# Fitting a nanobody to an acidic sheet on RimP

This site on ribosome maturation factor RimP from Pyrodictiaceae posed a problem of charge and water. Its exposed strands carried many aspartates and glutamates, mixed with a few arginines and nonpolar side chains. Charged groups are costly to pull out of water, so whatever covers them has to compensate.

Target sequence: MMGCKSRLKELIGEELSEEDICKIAVFAVKALKPVLDRVRLPLRGLDYFEIDPEGPRVIVKLVKPVDLVAEAYIDMSPDGVELSLELALEPGLNKSRVETMLANRIEESGEFMGVREYDLSYDPQRGTLTMLFESNLVTELPSVNVIKEIVTDVVSQLQGRG

Starting nanobody: QVQLVESGGGLVQPGGSLRLSCAASGITGSIRRMGWYRQAPGKQRELVARSYRRQPDEYADSVKGRFTISRDNDKSTVYLQMNSLKPEDTAVYYCNIRTFNPSELRSTDSWGQGTQVTVSS

Predicted starting complex, target first:
Amino acid sequence: MMGCKSRLKELIGEELSEEDICKIAVFAVKALKPVLDRVRLPLRGLDYFEIDPEGPRVIVKLVKPVDLVAEAYIDMSPDGVELSLELALEPGLNKSRVETMLANRIEESGEFMGVREYDLSYDPQRGTLTMLFESNLVTELPSVNVIKEIVTDVVSQLQGRG
Amino acid sequence: QVQLVESGGGLVQPGGSLRLSCAASGITGSIRRMGWYRQAPGKQRELVARSYRRQPDEYADSVKGRFTISRDNDKSTVYLQMNSLKPEDTAVYYCNIRTFNPSELRSTDSWGQGTQVTVSS
């Protein structure tokens, strides 16, 4: 079992005192909790860090699926922030209709006003929807709860439950 | 595998112009943004220009009004038109493309090998 000290040593390549590790952890939680609360994801995503040697990037992977959210990442860098989601939907929906209806909902909603770029990809064989949202600031990322509501509405309409 | 090939660099006198091109191949997924960075000897790599779909193009303050980023989506190519070049613009210029691959659930940055731009009399 690898504790906080060992994981930090792996990421930064040096040994830190226990006091310094605790200060870093407290700072990281204080910085990241509002982000996770804003996007409505659990704090248990602090299991993974990645530092890009070409420039400072922090990638936070959420460890545990939540509802239809099978996987999520938050990528924070000086260039902006990204929220990536994999959602478990039903297989066999029409790819073009899913993606078009979702894009329309995103363009209509004020929740996505701060989104600089986004991408959608539905795989009808696996029943998975992959979404990515890029914003300038963390506070401009969309809420996962709003994303789930929009996705649920679109799937319901495609199945005639409207 | 994404491959980026820059071209258009060279030696030019102050006040001159160059047009850089970056052709991308091997793209799986979607191109989300494209940009140009530069690195002078002994300095950190810095943003020069970056193109967005939902926001205005971004430029470093030092190049605003002189450089223009553009792209040809049909050719997966991004350009940097550099006018009124100064000795301070001397650097290796790198193309950067950010793509999203749904199978990996992440964006990936791809970088070119760089093209030298030298502004000197």

All structures and effects on binding here were computed, so they are plausible guesses rather than measurements. Numbering runs sequentially along each chain, without an antibody scheme, and residues belong to the nanobody unless marked as the target's. Each variant was compared with the baseline, the best design up to that point.

## Loops across the central strands

R33T+R53P+P102D touched all three binding loops. Arg33 in CDR1 had formed salt bridges with target Asp79 and Glu134, Arg53 in CDR2 had held target Glu117 and the Tyr118 backbone, and Pro102 in CDR3 had rested on target Ser121 and Thr130. Predicted binding was greatly reduced. No reliable pose emerged, but removing positive charges and adding a negative one probably suited this acidic surface poorly.

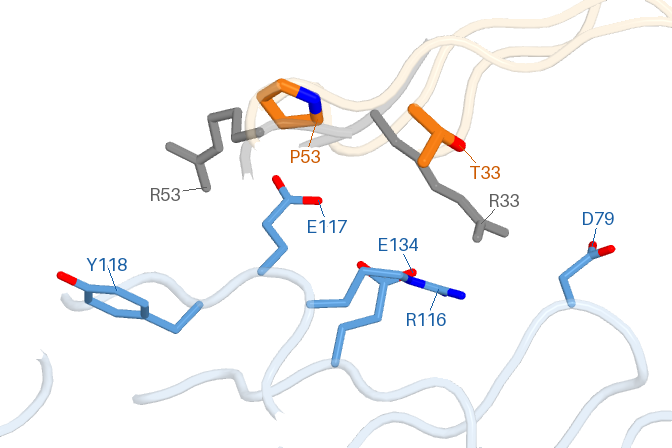
R53P and R33T are shown near target Asp79, Glu117, Tyr118 and Glu134, with old side chains gray, new ones orange and target residues blue. In every panel, a dashed line is a polar contact in that particular model; the discussion ignores those that don't recur across predictions.

P102N+S107K replaced the same proline along with Ser107, which had hydrogen-bonded to target Glu82. The pair was expected to hurt. The nanobody could not be placed with confidence, leaving it open whether a looser loop or a bulky lysine was responsible.

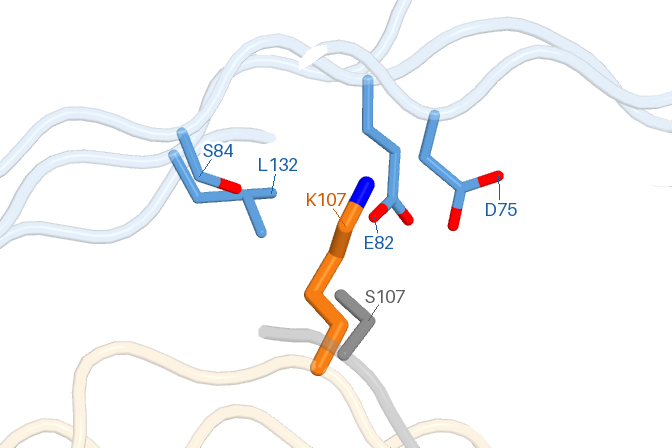
S107K is shown with the variant laid onto the earlier design's pose, near target Asp75, Glu82, Ser84 and Leu132.

In Q55S+F100W, the outgoing CDR2 glutamine had leaned on target Arg116, and the CDR3 phenylalanine had covered target Asp119, Thr130 and Leu132. The changes were expected to enhance affinity greatly, and both entered the baseline. Ser55 kept its packing and added a hydrogen bond to the backbone of target Arg116, while Trp100 also reached target Leu120 and Ser121. Elsewhere, Arg32 gained a salt bridge to target Asp119, and Arg98 to target Glu134. A smaller residue at the strand and a broader ring on the sheet may together have seated the loops better.

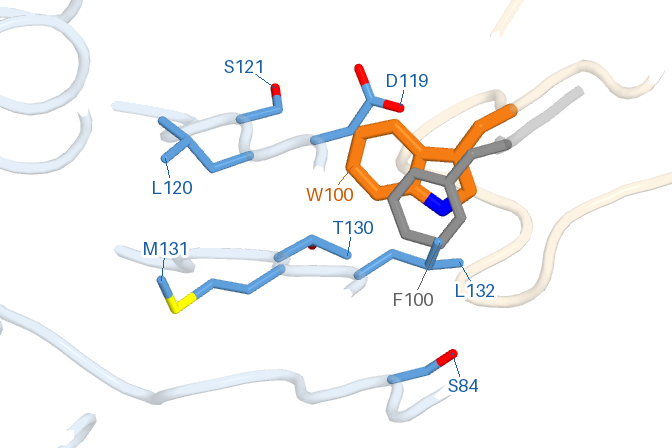
F100W is shown among target Asp119, Leu120, Ser121, Thr130 and Leu132.

R33Y+R53K+L105P altered Arg33, paired with target Asp79 and Glu134, and Arg53, now paired with target Glu117 and Asp119. It also replaced CDR3's Leu105, which had spread over a patch around target Tyr73 and Ser84. Predicted binding fell sharply. Tyr33 merely lay against target Glu134, Lys53 kept only a backbone hydrogen bond to target Glu117, and Pro105 touched only target Tyr73. Lost salt bridges were a plausible cause, though the changes were not separated.

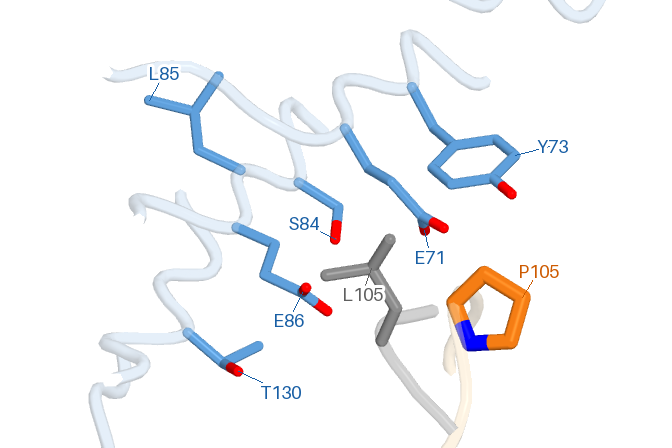
L105P is shown beside target Glu71, Tyr73, Ser84 and Glu86.

## Around target Asp79 and the Arg116 strand

R50K+S55D changed CDR2's Arg50, a salt-bridge partner of target Asp79, and Ser55, which had bonded to the backbone of target Arg116. This was expected to reduce affinity greatly. Yet Lys50 paired with target Glu54 and Asp79, and Asp55 with target Arg116. Hydrogen bonds from positions 53, 54 and 55 to the target strand disappeared, suggesting that new charge pairs could not repay a poorer fit along it.

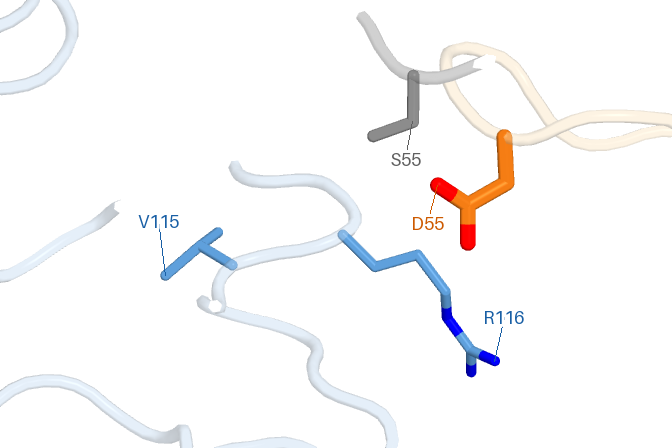
S55D is shown next to target Val115 and Arg116.

R33Y+R53S exchanged the arginine facing target Asp79 and Glu134 and the one facing target Glu117 and Asp119. Predicted binding was reduced. Tyr33 only grazed target Asp79, while Ser53 hydrogen-bonded to target Glu117. Neutral side chains probably compensated for these acids less well.

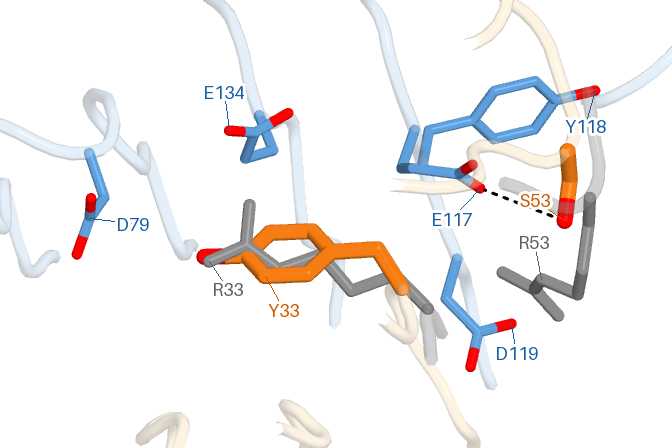
R53S and R33Y are shown with target Asp79, Glu117, Asp119 and Glu134.

## Packing near target Asp119 and Tyr73

S30T+W100F modified CDR1's Ser30, which had hydrogen-bonded to target Asp119, and reverted the tryptophan lying across the sheet. The combination was expected to hurt. Thr30 scarcely reached target Asp119, and Phe100 lacked the contacts with target Leu120 and Ser121. This fitted a benefit from the larger ring, although the lost hydrogen bond could also have explained it.

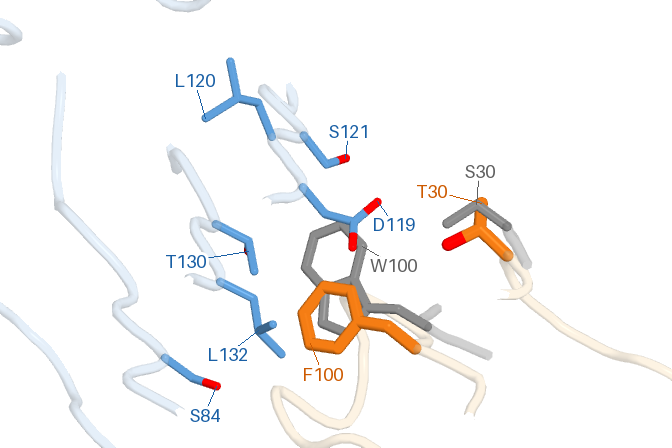
W100F and S30T are shown near target Asp119, Leu120, Ser121 and Leu132.

S30I+R53K+L105P replaced the serine bonded to target Asp119, the arginine spanning target Glu117 to Asp119, and the leucine around target Tyr73. Predicted binding was improved, and all three changes were carried forward. Ile30 packed against target Asp119, Lys53 formed a salt bridge with that same acid, and Pro105 sat on target Tyr73 while keeping a backbone hydrogen bond to target Ser84. The latter two changes had fared badly alongside R33Y, so the difference presumably lay in keeping Arg33, adding Ile30, or both.

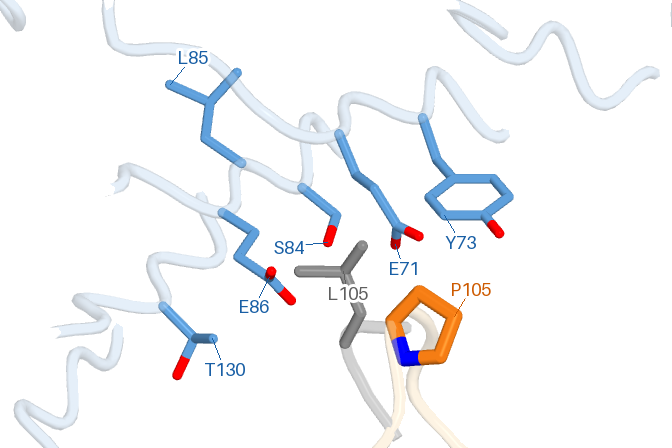
L105P is shown against the target patch containing Tyr73, Ser84, Leu85 and Thr130.

## The charged rim and the center of the sheet

R54Y+R98M+R106A exchanged three arginines. Arg54 in CDR2 had paired with target Glu107 on a helix, while in CDR3 Arg98 had paired with target Glu82 and Glu134, and Arg106 with target Glu50. A large reduction in affinity was expected. There was no trustworthy pose to inspect, but losing so much complementary charge was a likely reason.

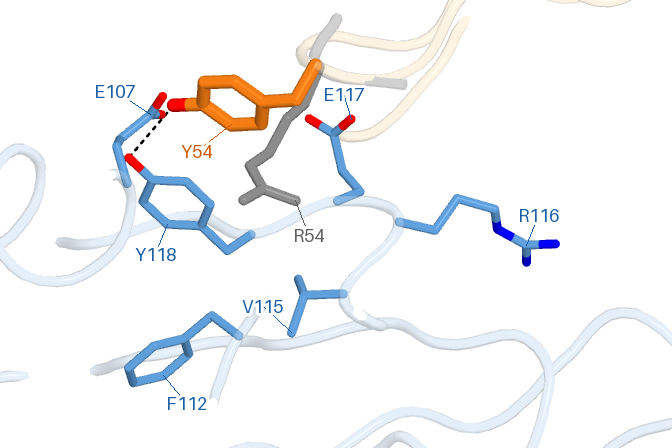
R54Y is shown near target Glu107, Phe112, Val115 and Tyr118.

R33Y+T108Y changed Arg33, now packed and paired with target Glu134, and CDR3's Thr108, which had no lasting target contact. The variant was expected to hurt badly. Tyr33 just brushed target Asp79, Tyr108 found no steady partner, and Arg98 also lost target Glu134. The contacts pointed to Arg33 as the important loss, though an effect of Tyr108 on loop shape remained possible.

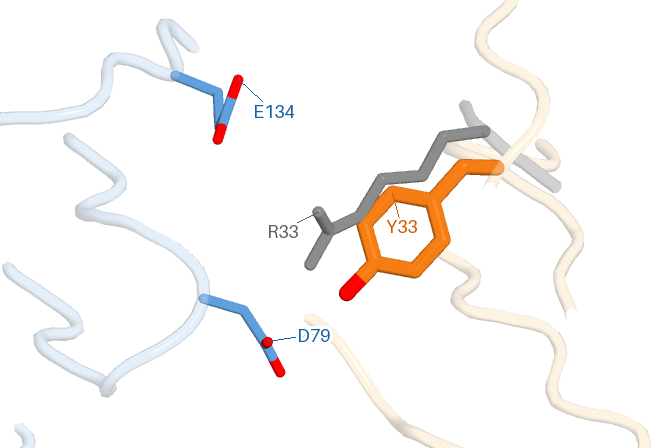
R33Y is shown with target Asp79 and Glu134.

I30V+Y52P+P102L altered three packing residues, which had rested on target Asp119, Arg116 and Ser121, respectively. Predicted binding was much reduced. Each replacement made only glancing contact, and Arg98 lost its salt bridge to target Glu82. Valine's shorter reach may have contributed, as may reshaping the loops by adding a proline to CDR2 and removing one from CDR3.

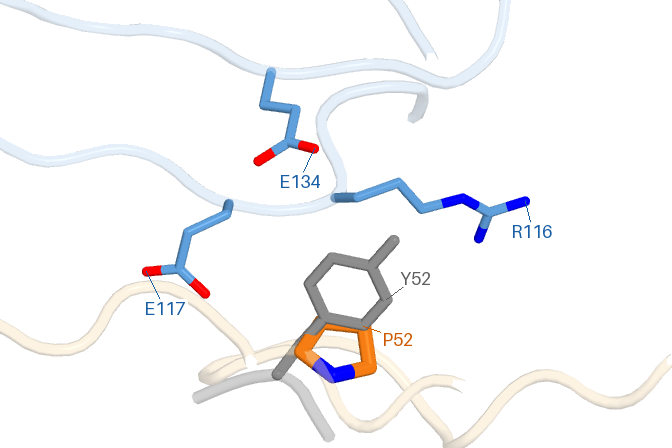
Y52P is shown beside target Arg116, Glu117 and Glu134.

Before R106E+S107G, Arg106 had paired with target Glu50 and lain on target Ile59, and Ser107 had hydrogen-bonded to target Glu82. These changes were expected to reduce affinity strongly. Glu106 lay on target Tyr73 instead, and Gly107 made no stable contact. Reversing a charge near an acid while deleting a hydroxyl probably loosened this stretch of CDR3.

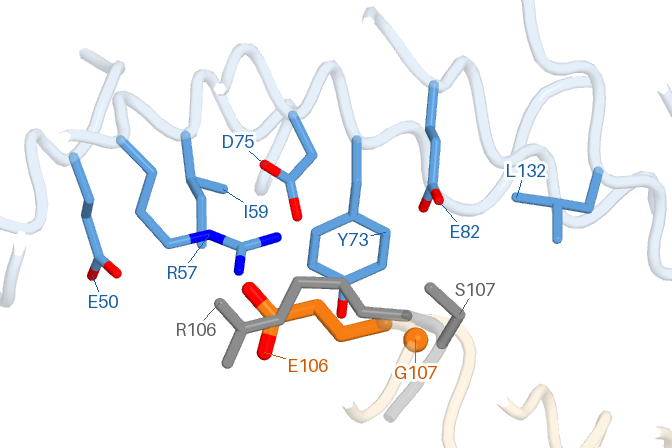
R106E and S107G are shown among target Glu50, Arg57, Ile59, Tyr73 and Glu82.

R32V+R50E replaced CDR1's Arg32, which had bridged target Glu82, Asp119 and Glu134 while lying on target Leu132, and Arg50, which had held target Asp79. Predicted binding dropped steeply. No dependable pose was found. Valine could not pair with the acid cluster and glutamate would be likely to repel target Asp79, so either change might have been responsible.

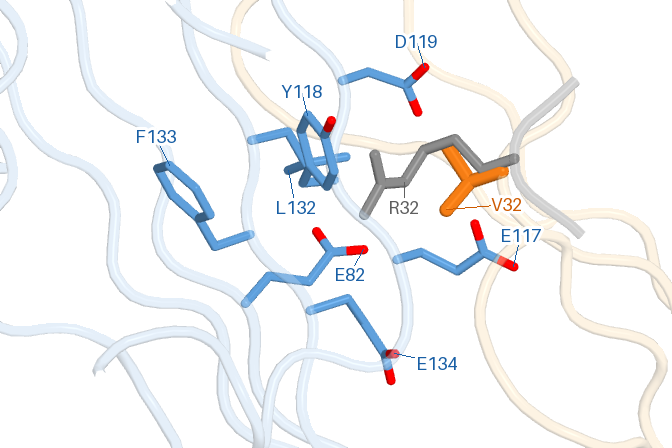
R32V is shown near target Glu82, Asp119, Leu132 and Glu134.

R54Y+E58W put aromatic rings at two charged CDR2 positions. Arg54 had engaged target Glu107, Tyr118 and the Val115 backbone, and Glu58 had paired with target Arg116. The substitutions were expected to hurt severely. Tyr54 contacted only target Glu117, and Trp58 had no steady partner. Arg33 and Arg50 now lay close to target Arg116, suggesting that Glu58 had helped offset a positive charge amid the nanobody's own arginines.

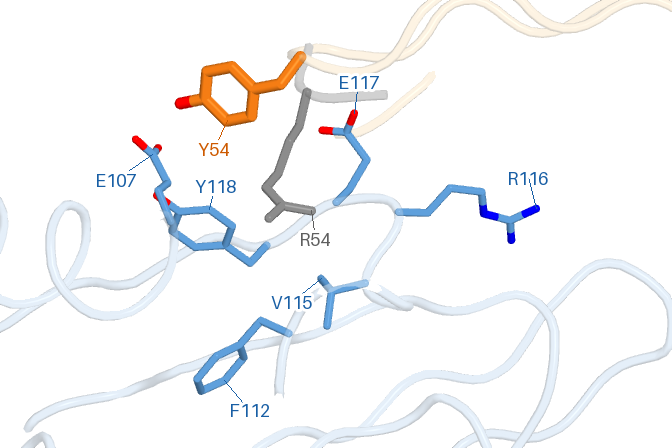
R54Y is shown with target Glu107, Val115, Arg116, Glu117 and Tyr118.

R33Y+K53R changed the arginine on target Glu134 and reverted the lysine touching target Glu117 and Asp119. Predicted binding was greatly reduced. Arg53 regained its earlier salt bridges, but Tyr33 only packed against target Glu134, and Arg98 lost that acid too. Extra bonding at position 53 apparently could not replace charge pairing at target Glu134.

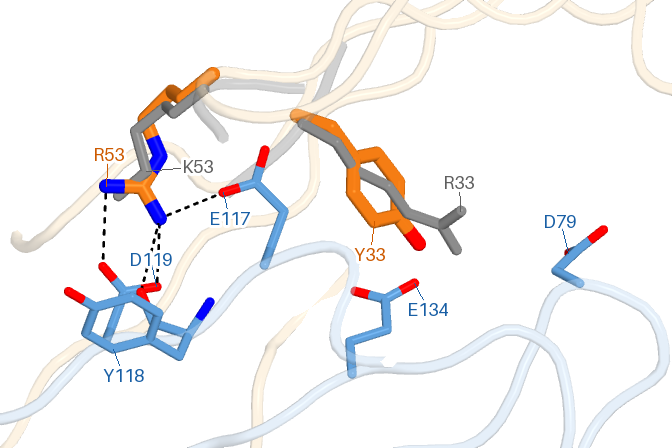
K53R and R33Y are shown near target Glu117, Tyr118, Asp119 and Glu134.

## The CDR3 and CDR2 flanks

P105E+S107Q replaced the proline on target Tyr73 and Ser84 and the serine bonded to target Glu82. Affinity was expected to fall greatly. Gln107 still bonded to target Glu82 and added packing on target Leu132. Glu105 hydrogen-bonded to target Tyr73, but it approached target Glu71 and lost the backbone bond to target Ser84. That repulsion and lost bond may have outweighed the gains.

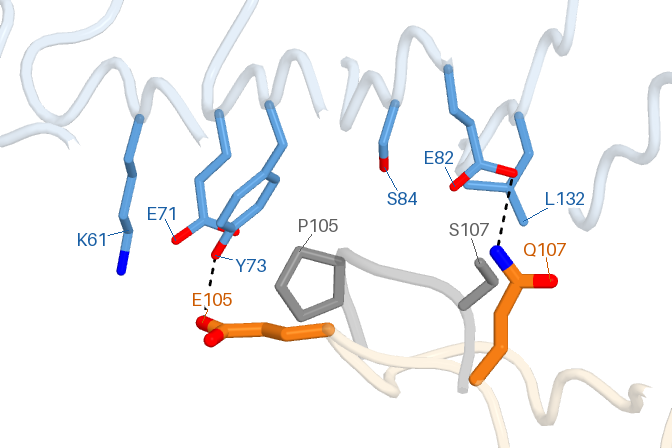
P105E and S107Q are shown among target Glu71, Tyr73, Glu82, Ser84 and Leu132.

R50W+R54T+S55Q changed CDR2 residues that had held target Asp79, Glu107 and the Arg116 backbone, respectively. Together they were expected to reduce affinity. Trp50 hydrogen-bonded to target Asp79, Thr54 to target Glu117, and Gln55 to the same backbone as before. These neutral bonds probably made up only partly for the missing salt bridges.

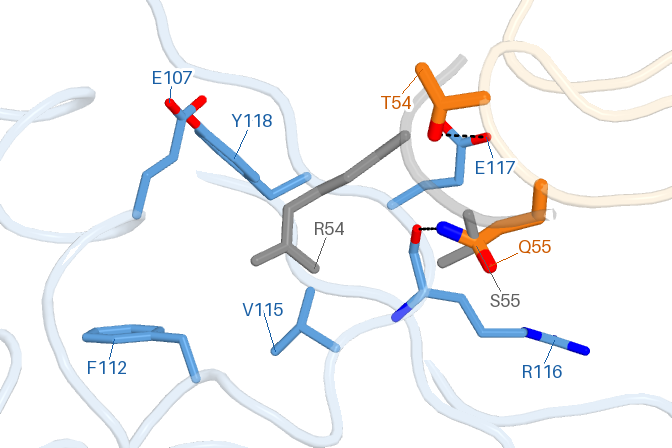
R54T and S55Q are shown beside target Glu107, Arg116 and Glu117.

S55R+R106G replaced the serine on target Arg116 and the arginine on target Glu50 and Ile59. Predicted binding was reduced. Arg55 reached the backbones of target Phe112 and Val115, while Arg54 lost its bond to the latter, and Gly106 only skimmed the sheet. The new arginine may have competed with its neighbor without repaying the loss in CDR3.

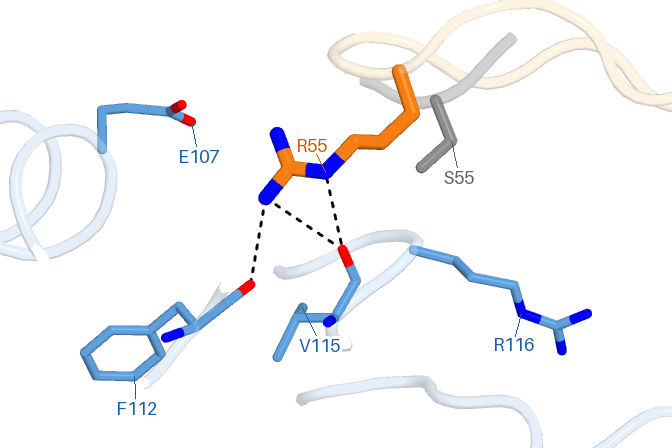
S55R is shown near target Glu107, Phe112, Val115 and Arg116.

## The whole interface

The best design carried S30I+R53K+Q55S+F100W+L105P. Its predicted binding was greatly improved over the start, and its interface was modelled with moderate confidence.

Final nanobody: QVQLVESGGGLVQPGGSLRLSCAASGITGIIRRMGWYRQAPGKQRELVARSYKRSPDEYADSVKGRFTISRDNDKSTVYLQMNSLKPEDTAVYYCNIRTWNPSEPRSTDSWGQGTQVTVSS

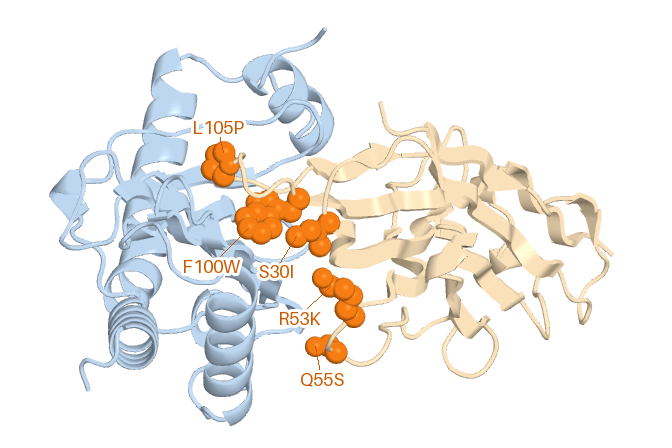
The final complex is shown with the target pale blue, the nanobody pale orange and the side chains that differ from the start as orange spheres.

The predictions favored positive side chains placed against particular acids. Arg32, Arg33 and Arg98 served the central cluster of target Glu82, Asp119 and Glu134, while Arg50, Arg54 and Arg106 reached target Asp79, Glu107 and Glu50. Position 53 accommodated lysine or arginine, and Glu58 supplied the opposite charge for target Arg116.

Between the charges, the favored combination had isoleucine at 30, tyrosine at 52, tryptophan at 100 and prolines at 102 and 105 for packing, with small, hydrogen-bonding serines at 55 and 107. Because changes always came in groups, each individual preference remained an inference.

The predictions disfavored trading interface arginines for neutral residues, most consistently Arg33 for tyrosine. They also went against variants that put acids near the target's own or prolines into CDR2 at 52 or 53. Even added salt bridges brought no predicted benefit when CDR2 lost its hydrogen bonds along the target strand from Arg116 to Tyr118.